Q: The target is a DUF1311 domain-containing protein from Campylobacterota, possibly just one domain of it.

Target: MKKFLLLAIVSLAFADMKTSQIVAIDAIIQTYKSRLACLENNEANFCIDKFPLDQRSDTLAKTFAMSFPKAFYASKLQRDIKILEKQKLCFGRAVSEIEAKKCFNQF

Starting binder, a 93-residue minibinder: SELKKLLKLLYKLLKKAYKNGNPEDFKKLFRAMFRLYKFVEKSKGLSPKQKEKIFSFLSRIFFLLDFGYDYDFVEDFFEDFFEDFDDDDDDDD

Modelled complex:
Amino acid sequence: MKKFLLLAIVSLAFADMKTSQIVAIDAIIQTYKSRLACLENNEANFCIDKFPLDQRSDTLAKTFAMSFPKAFYASKLQRDIKILEKQKLCFGRAVSEIEAKKCFNQF
Amino acid sequence: SELKKLLKLLYKLLKKAYKNGNPEDFKKLFRAMFRLYKFVEKSKGLSPKQKEKIFSFLSRIFFLLDFGYDYDFVEDFFEDFFEDFDDDDDDDD
């Protein structure tokens, strides 16, 4: 009797973890798409400040943008979006923690 | 070759940046990545396909750094790229 209740609790926790990951990935994808549109007419530092993620990520992005041409930063954002979309679909399909962990290896 | 030297430098700086985690080591790493970018961009001996492979590699390294992948994963990714690159000249019979 108690095994079904415990298994159901673990299953709900796993589903909540997947949903949390998918929501986080979507938020990043939307930020990167907003930065891409911004880069058409603006410098990279301005676009990062206008569409921020977090202090660590934005510091790395500004360091990247200071070191590389704007076009290369735009290309990086496009490649990252493709990776994140693959990872999002992978999380949507995963039925176990083992499968979900493997989704981070999607490039 | 100069490309191999730059890749080995990048690998060393990547390892150091992960161990120390301070901003100065990440700046050194990014400078080395930019130096590799410039070398490849200006290279006459690399095909457009080879250049894109290296540019894609650089973008993937930044992705792994941005999202905080553990060092063992990043190291394996780097080593797989370096092995593929290193097989072209020295494996002929």
């Amino acid at each position: 009797m108690k095994k079904f209740l415990l298994l159901a609790i673990v299953s709900l926790a796993f589903a909540d973890m997947k949903t949390s990951q998918i929501v986080a990935i979507d938020a990043i994808i939307q930020t990167y798409k907003s930065r891409l549109a911004c880069l058409e007419n603006n410098e990279a530092n301005f676009c990062i400040d206008k569409f921020p993620l977090d202090q660590r990520s934005d510091t790395l992005a500004k360091t990247f943008a200071m070191s590389f041409p704007k076009a290369f930063y735009a290309s990086k954002l496009q490649r990252d979006i493709k990776i994140l979309e693959k990872q999002k679909l992978c999380f949507g399909r995963a039925v176990s923690e083992i499968e979900a962990k493997k989704c981070f290896n999607q490039f | 070759s100069e490309l191999k030297k730059l890749l080995k430098l990048l690998y060393k700086l990547l390892k150091k940046a992960y161990k120390n985690g301070n901003p100065e080591d990440f700046k050194k790493l990014f400078r080395a990545m930019f130096r590799l970018y410039k070398f490849v961009e200006k290279s006459k001996g690399l095909s457009p396909k080879q250049k894109e492979k290296i540019f894609s590699f650089l973008s993937r390294i930044f992705f792994l750094l941005d999202f905080g992948y553990d060092y063992d994963f990043v190291e394996d990714f780097f080593e797989d790229f370096f092995e593929d690159f290193d097989d072209d000249d020295d494996d002929d019979d």

What is the site like?

A: It is mostly helical, with hydrophobic target residues such as Phe68, Phe72, Leu84 and Phe107 alongside the charged Lys76, Arg79 and Asp80. All structures and effects here come from computer prediction, and none is measured.

Q: Binder Ser56, in helix 3, grazes target Arg79. With S56D as the only mutation, would predicted binding stay the same?

A: Yes, about the same. Aspartate could pair with arginine, but makes no lasting contact, and binder Glu52 loses its salt bridge to target Arg79. The starting design remains the reference.

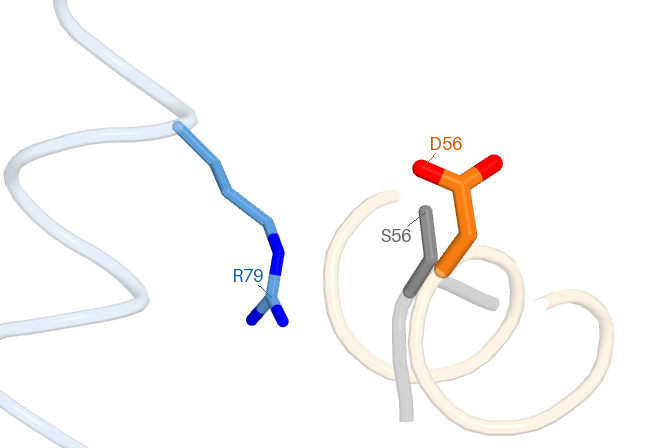
S56D near target Arg79, with the old side chain gray, the new one orange and target residues blue. Only one of the repeated predictions is pictured each time, with dashes for its possible hydrogen bonds; the text follows the consensus of the predictions, so the two can differ.

Q: Binder Lys8, in helix 1, has no regular contact with the target. Is the binder predicted to attach better after K8E?

A: Yes, better, and this variant becomes the reference. Glu8 also stays off the target, while binder Asp66 moves away from target Lys76 and Asp80. These contacts do not clearly explain the gain.

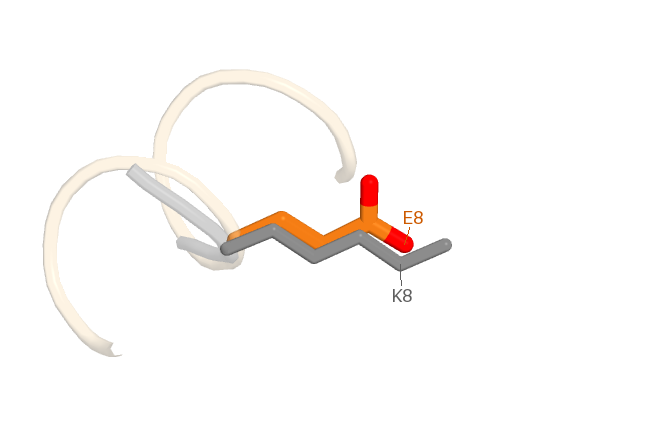
K8E, with no target residue close enough to draw.

Q: Binder Phe62, in helix 3, rests against target Phe64, Phe68 and Lys76. Should F62Y bind worse in the model?

A: Yes, worse than the reference. Tyrosine keeps target Phe64 and Lys76 but loses Phe68. The added hydroxyl may be hard to fit in a crowded, largely hydrophobic spot.

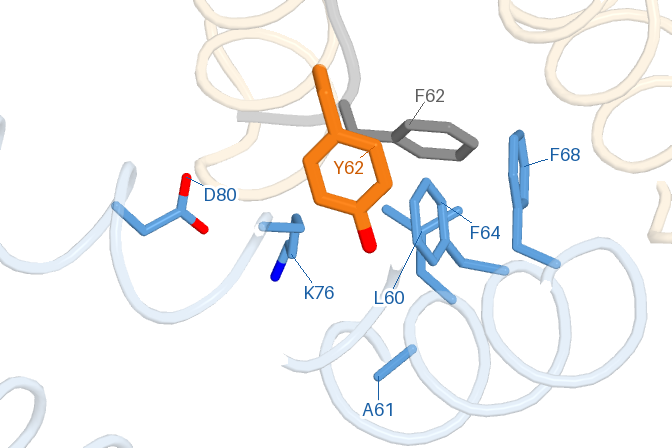
F62Y among target residues including Phe64, Phe68 and Lys76.

Q: Binder Tyr69, in a loop, hydrogen-bonds to target Gln87 and the backbone of Phe104, and leans on that residue too. Would Y69F alone leave predicted binding unchanged?

A: No, it would fall sharply. Phenylalanine keeps no stable hold on the target. Only the hydroxyl is missing, so its hydrogen bonding probably anchors the ring.

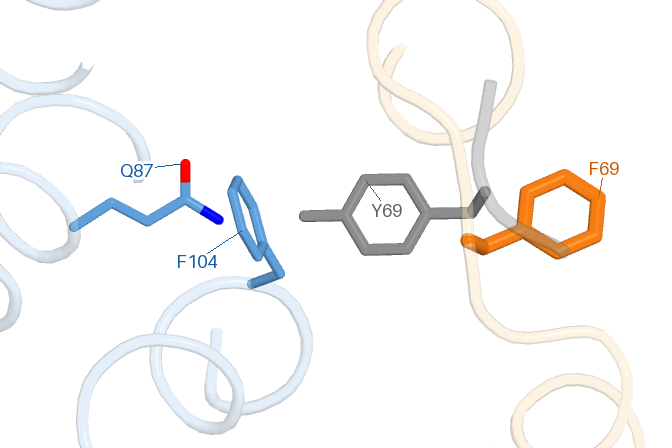
Y69F beside target Gln87 and Phe104.

Q: Binder Tyr37, in helix 2, lies against target Phe68, Pro69 and Phe72. Does Y37M improve predicted attachment?

A: No, it is about as before. Methionine keeps both phenylalanines but loses the proline, and binder Phe26 and Lys27 gain contacts. A flexible hydrophobic chain seems an adequate substitute.

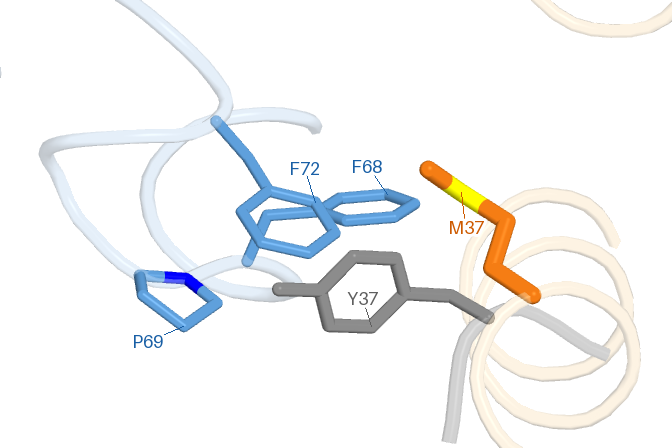
Y37M with target Phe68, Pro69 and Phe72.

Q: The reference still has Tyr37 on that patch. Should Y37F be expected to bind worse?

A: Yes, worse. Phenylalanine touches the same target residues, though binder Asp66 loses a hydrogen bond to target Tyr32. Methionine also lacks a hydroxyl and is tolerated, so the cause is unclear.

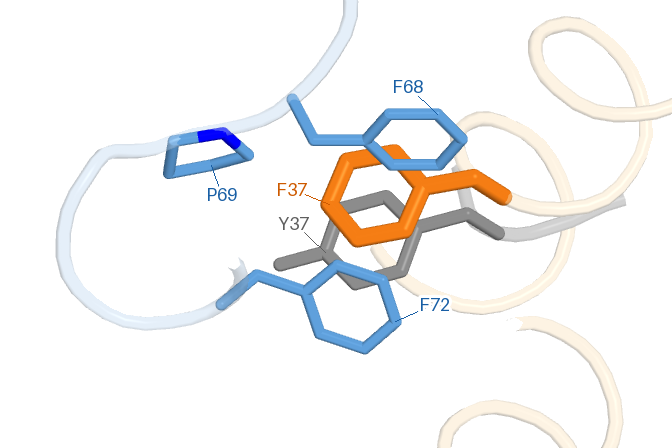
Y37F with target Phe68, Pro69 and Phe72.

Q: Binder Phe34, in helix 2, sits against target Ser67 and Phe68. With only F34R changed, would computed binding hold level?

A: No, it would increase, so the reference now carries K8E and F34R. Arginine hydrogen-bonds to the backbone of target Ser67, and binder Tyr69 gains contact with target Phe107. A long hydrogen-bond donor may suit this position better than a ring.

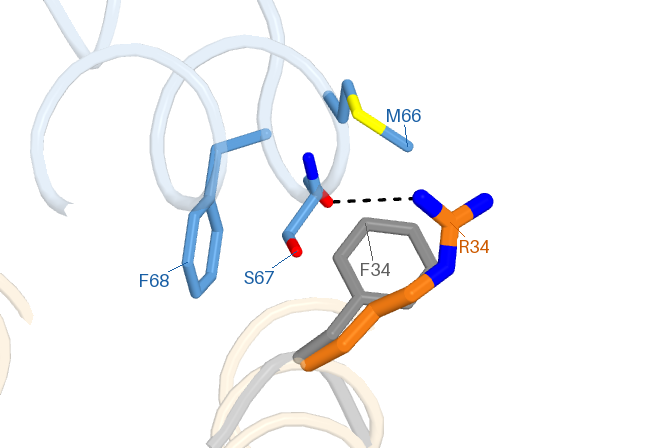
F34R near target Met66, Ser67 and Phe68.

Q: Binder Phe62 still meets target Phe64, Phe68 and Lys76. Does the modelled binder attach better after F62G?

A: Yes, better, and F62G joins the reference. Glycine only brushes target Phe64 and Lys76, but binder Phe30, Met33 and Leu58 now reach target Phe64, Phe68 and Phe72, respectively. Given tyrosine's result, bulk here probably keeps neighbours from settling against the target.

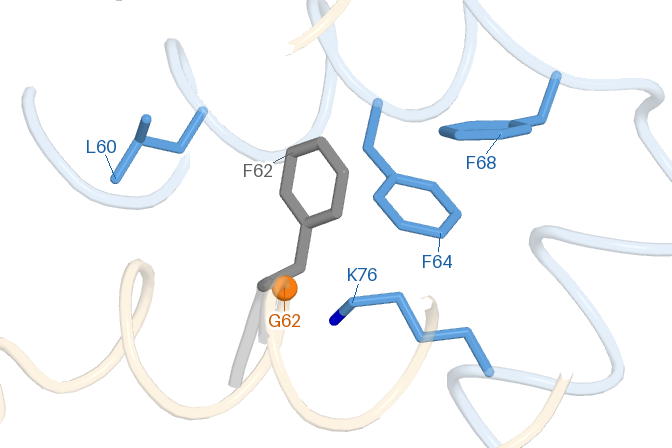
F62G facing target Leu60, Phe64, Phe68 and Lys76.

Q: Binder Lys49, in helix 3, does not engage the target. Should K49E weaken predicted binding?

A: No, it is about the same as the reference. Glutamate finds no partner either, which probably explains why reversing the charge matters little.

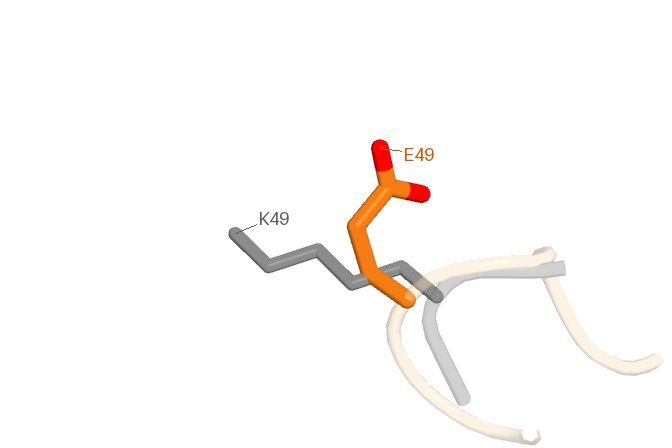
K49E, with no target residue within drawing range.

Q: Binder Phe67, in helix 3, nestles against target Ile28, Tyr32 and Leu84. Would predicted binding stay the same with F67Q alone?

A: Yes, roughly. Glutamine gives up that packing and hydrogen-bonds to target Tyr32, which may compensate. The reference keeps phenylalanine.

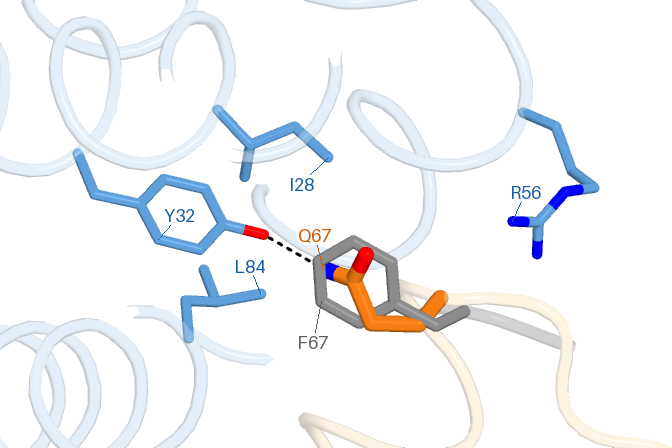
F67Q among target Ile28, Tyr32, Arg56 and Leu84.

Q: Binder Pro23, in helix 2, has no lasting target contact. Is attachment predicted to improve after P23L?

A: No, it is much as before. Leucine reaches target Thr59, and binder Phe26 meets target Leu60, but these contacts may be too peripheral to help.

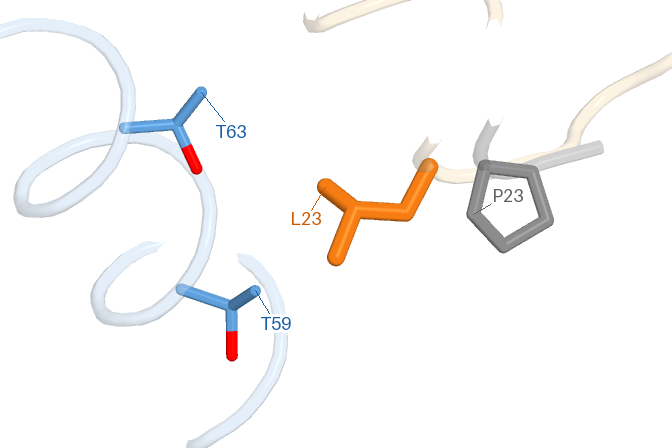
P23L near target Thr59 and Thr63.

Q: Binder Phe63, in helix 3, fits against target Asp80, Ile83, Leu84 and Phe107. Should F63Q bind worse in the model?

A: Yes, far worse. Glutamine keeps target Asp80 and Ile83 but loses Leu84 and Phe107, and binder Leu64, Phe67 and Tyr69 also lose contacts. The ring likely supports a whole hydrophobic cluster.

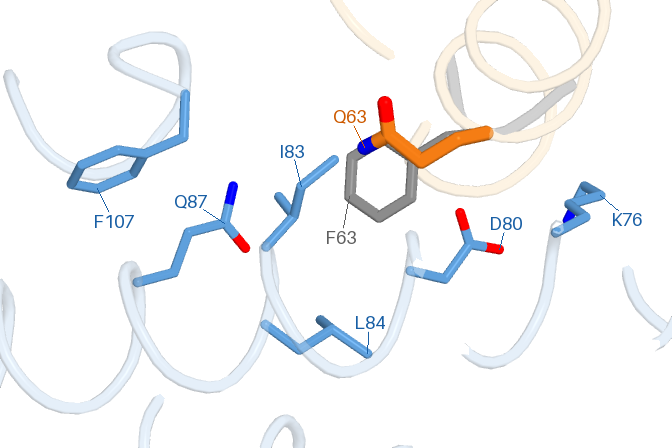
F63Q among target residues including Asp80, Ile83, Leu84 and Phe107.

Q: Binder Arg60, in helix 3, lightly touches target Ile83 and Phe107. Would R60I by itself leave computed binding unchanged?

A: Yes, essentially. Isoleucine makes no regular contact, suggesting that the arginine contributes little.

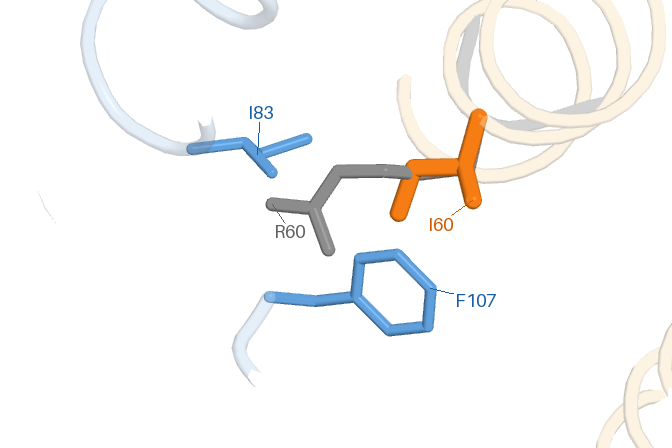
R60I near target Ile83 and Phe107.

Q: Binder Asp91, in the acidic tail, stays clear of the target. Does D91P give better predicted attachment?

A: No, about as before. Proline stays clear too, so its stiffer backbone probably has little bearing on the interface.

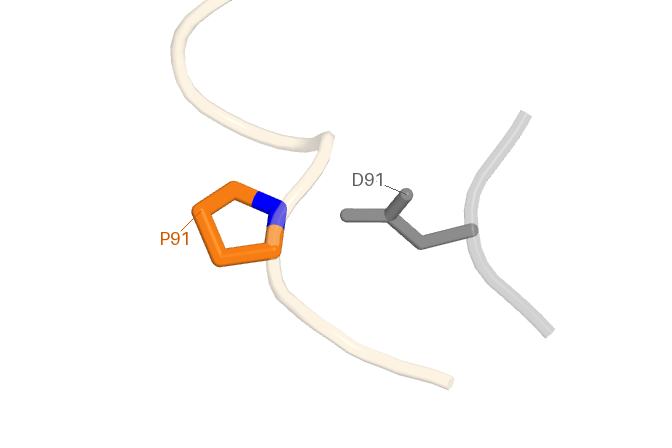
D91P, with the old binder laid onto the new pose and no target residue near enough to draw.

Q: Binder Phe63 remains against target Asp80, Ile83, Leu84 and Phe107. Is F63S expected to bind worse?

A: Yes, much worse. Serine hydrogen-bonds to target Asp80 and touches Phe107, but loses Ile83 and Leu84. As with glutamine, a polar side chain seems unable to replace the large hydrophobic ring.

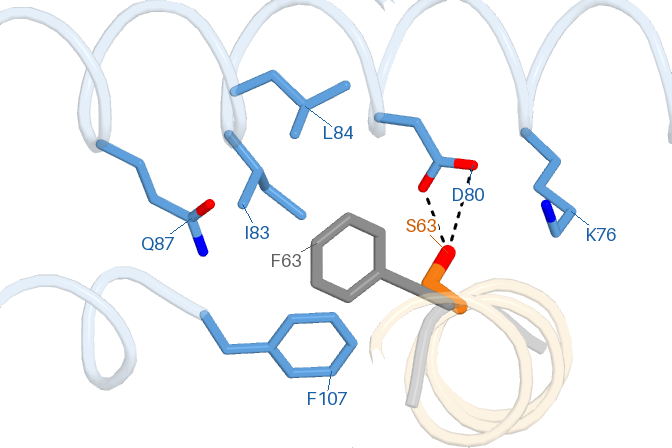
F63S among target residues including Asp80, Ile83, Leu84 and Phe107.

Q: Binder Asp66, in helix 3, forms a salt bridge with target Lys76, lies near the like-charged Asp80 and makes a backbone hydrogen bond to Arg56. Would D66L alone preserve predicted binding?

A: No, it would drop steeply. Leucine keeps the backbone bond and touches target Leu60 and Ala61, but the salt bridge is gone. Losing the carboxylate apparently outweighs both the new packing and any relief from repulsion.

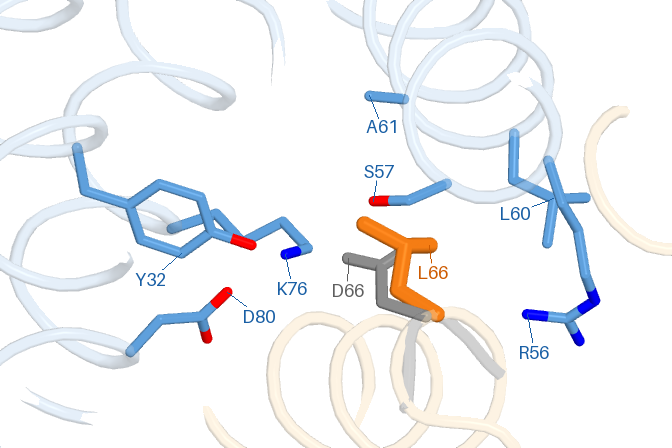
D66L among target residues including Arg56, Leu60, Ala61, Lys76 and Asp80.

Q: Which design comes out best?

A: The one carrying K8E, F34R and F62G. It is predicted to bind far better than the start, with a confidently modelled interface.

Final binder: SELKKLLELLYKLLKKAYKNGNPEDFKKLFRAMRRLYKFVEKSKGLSPKQKEKIFSFLSRIGFLLDFGYDYDFVEDFFEDFFEDFDDDDDDDD

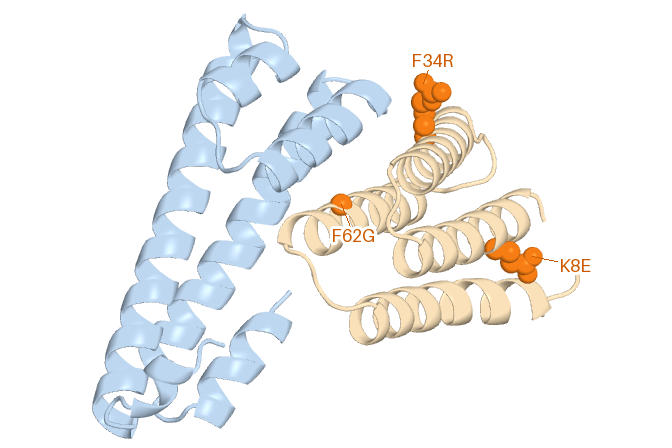
The final complex, with the target pale blue, the binder pale orange and side chains that differ from the start as orange spheres.

Q: What does this target want from a binder?

A: The predictions favor a large hydrophobic ring at binder position 63, against target Ile83, Leu84 and Phe107. They also favor tyrosine at 69, for hydrogen bonds to target Gln87 and the Phe104 backbone, and aspartate at 66, opposite target Lys76.

Glycine is preferred at binder position 62, apparently letting Phe30, Met33 and Leu58 reach the target's phenylalanines. Arginine is preferred at 34, beside target Ser67, and glutamate at 8, for unclear reasons. Position 37 accepts tyrosine or methionine, and 67 accepts phenylalanine or glutamine.

The predictions argue against polar replacements at binder position 63, leucine at 66, aromatic bulk at 62, and phenylalanine at 37 or 69.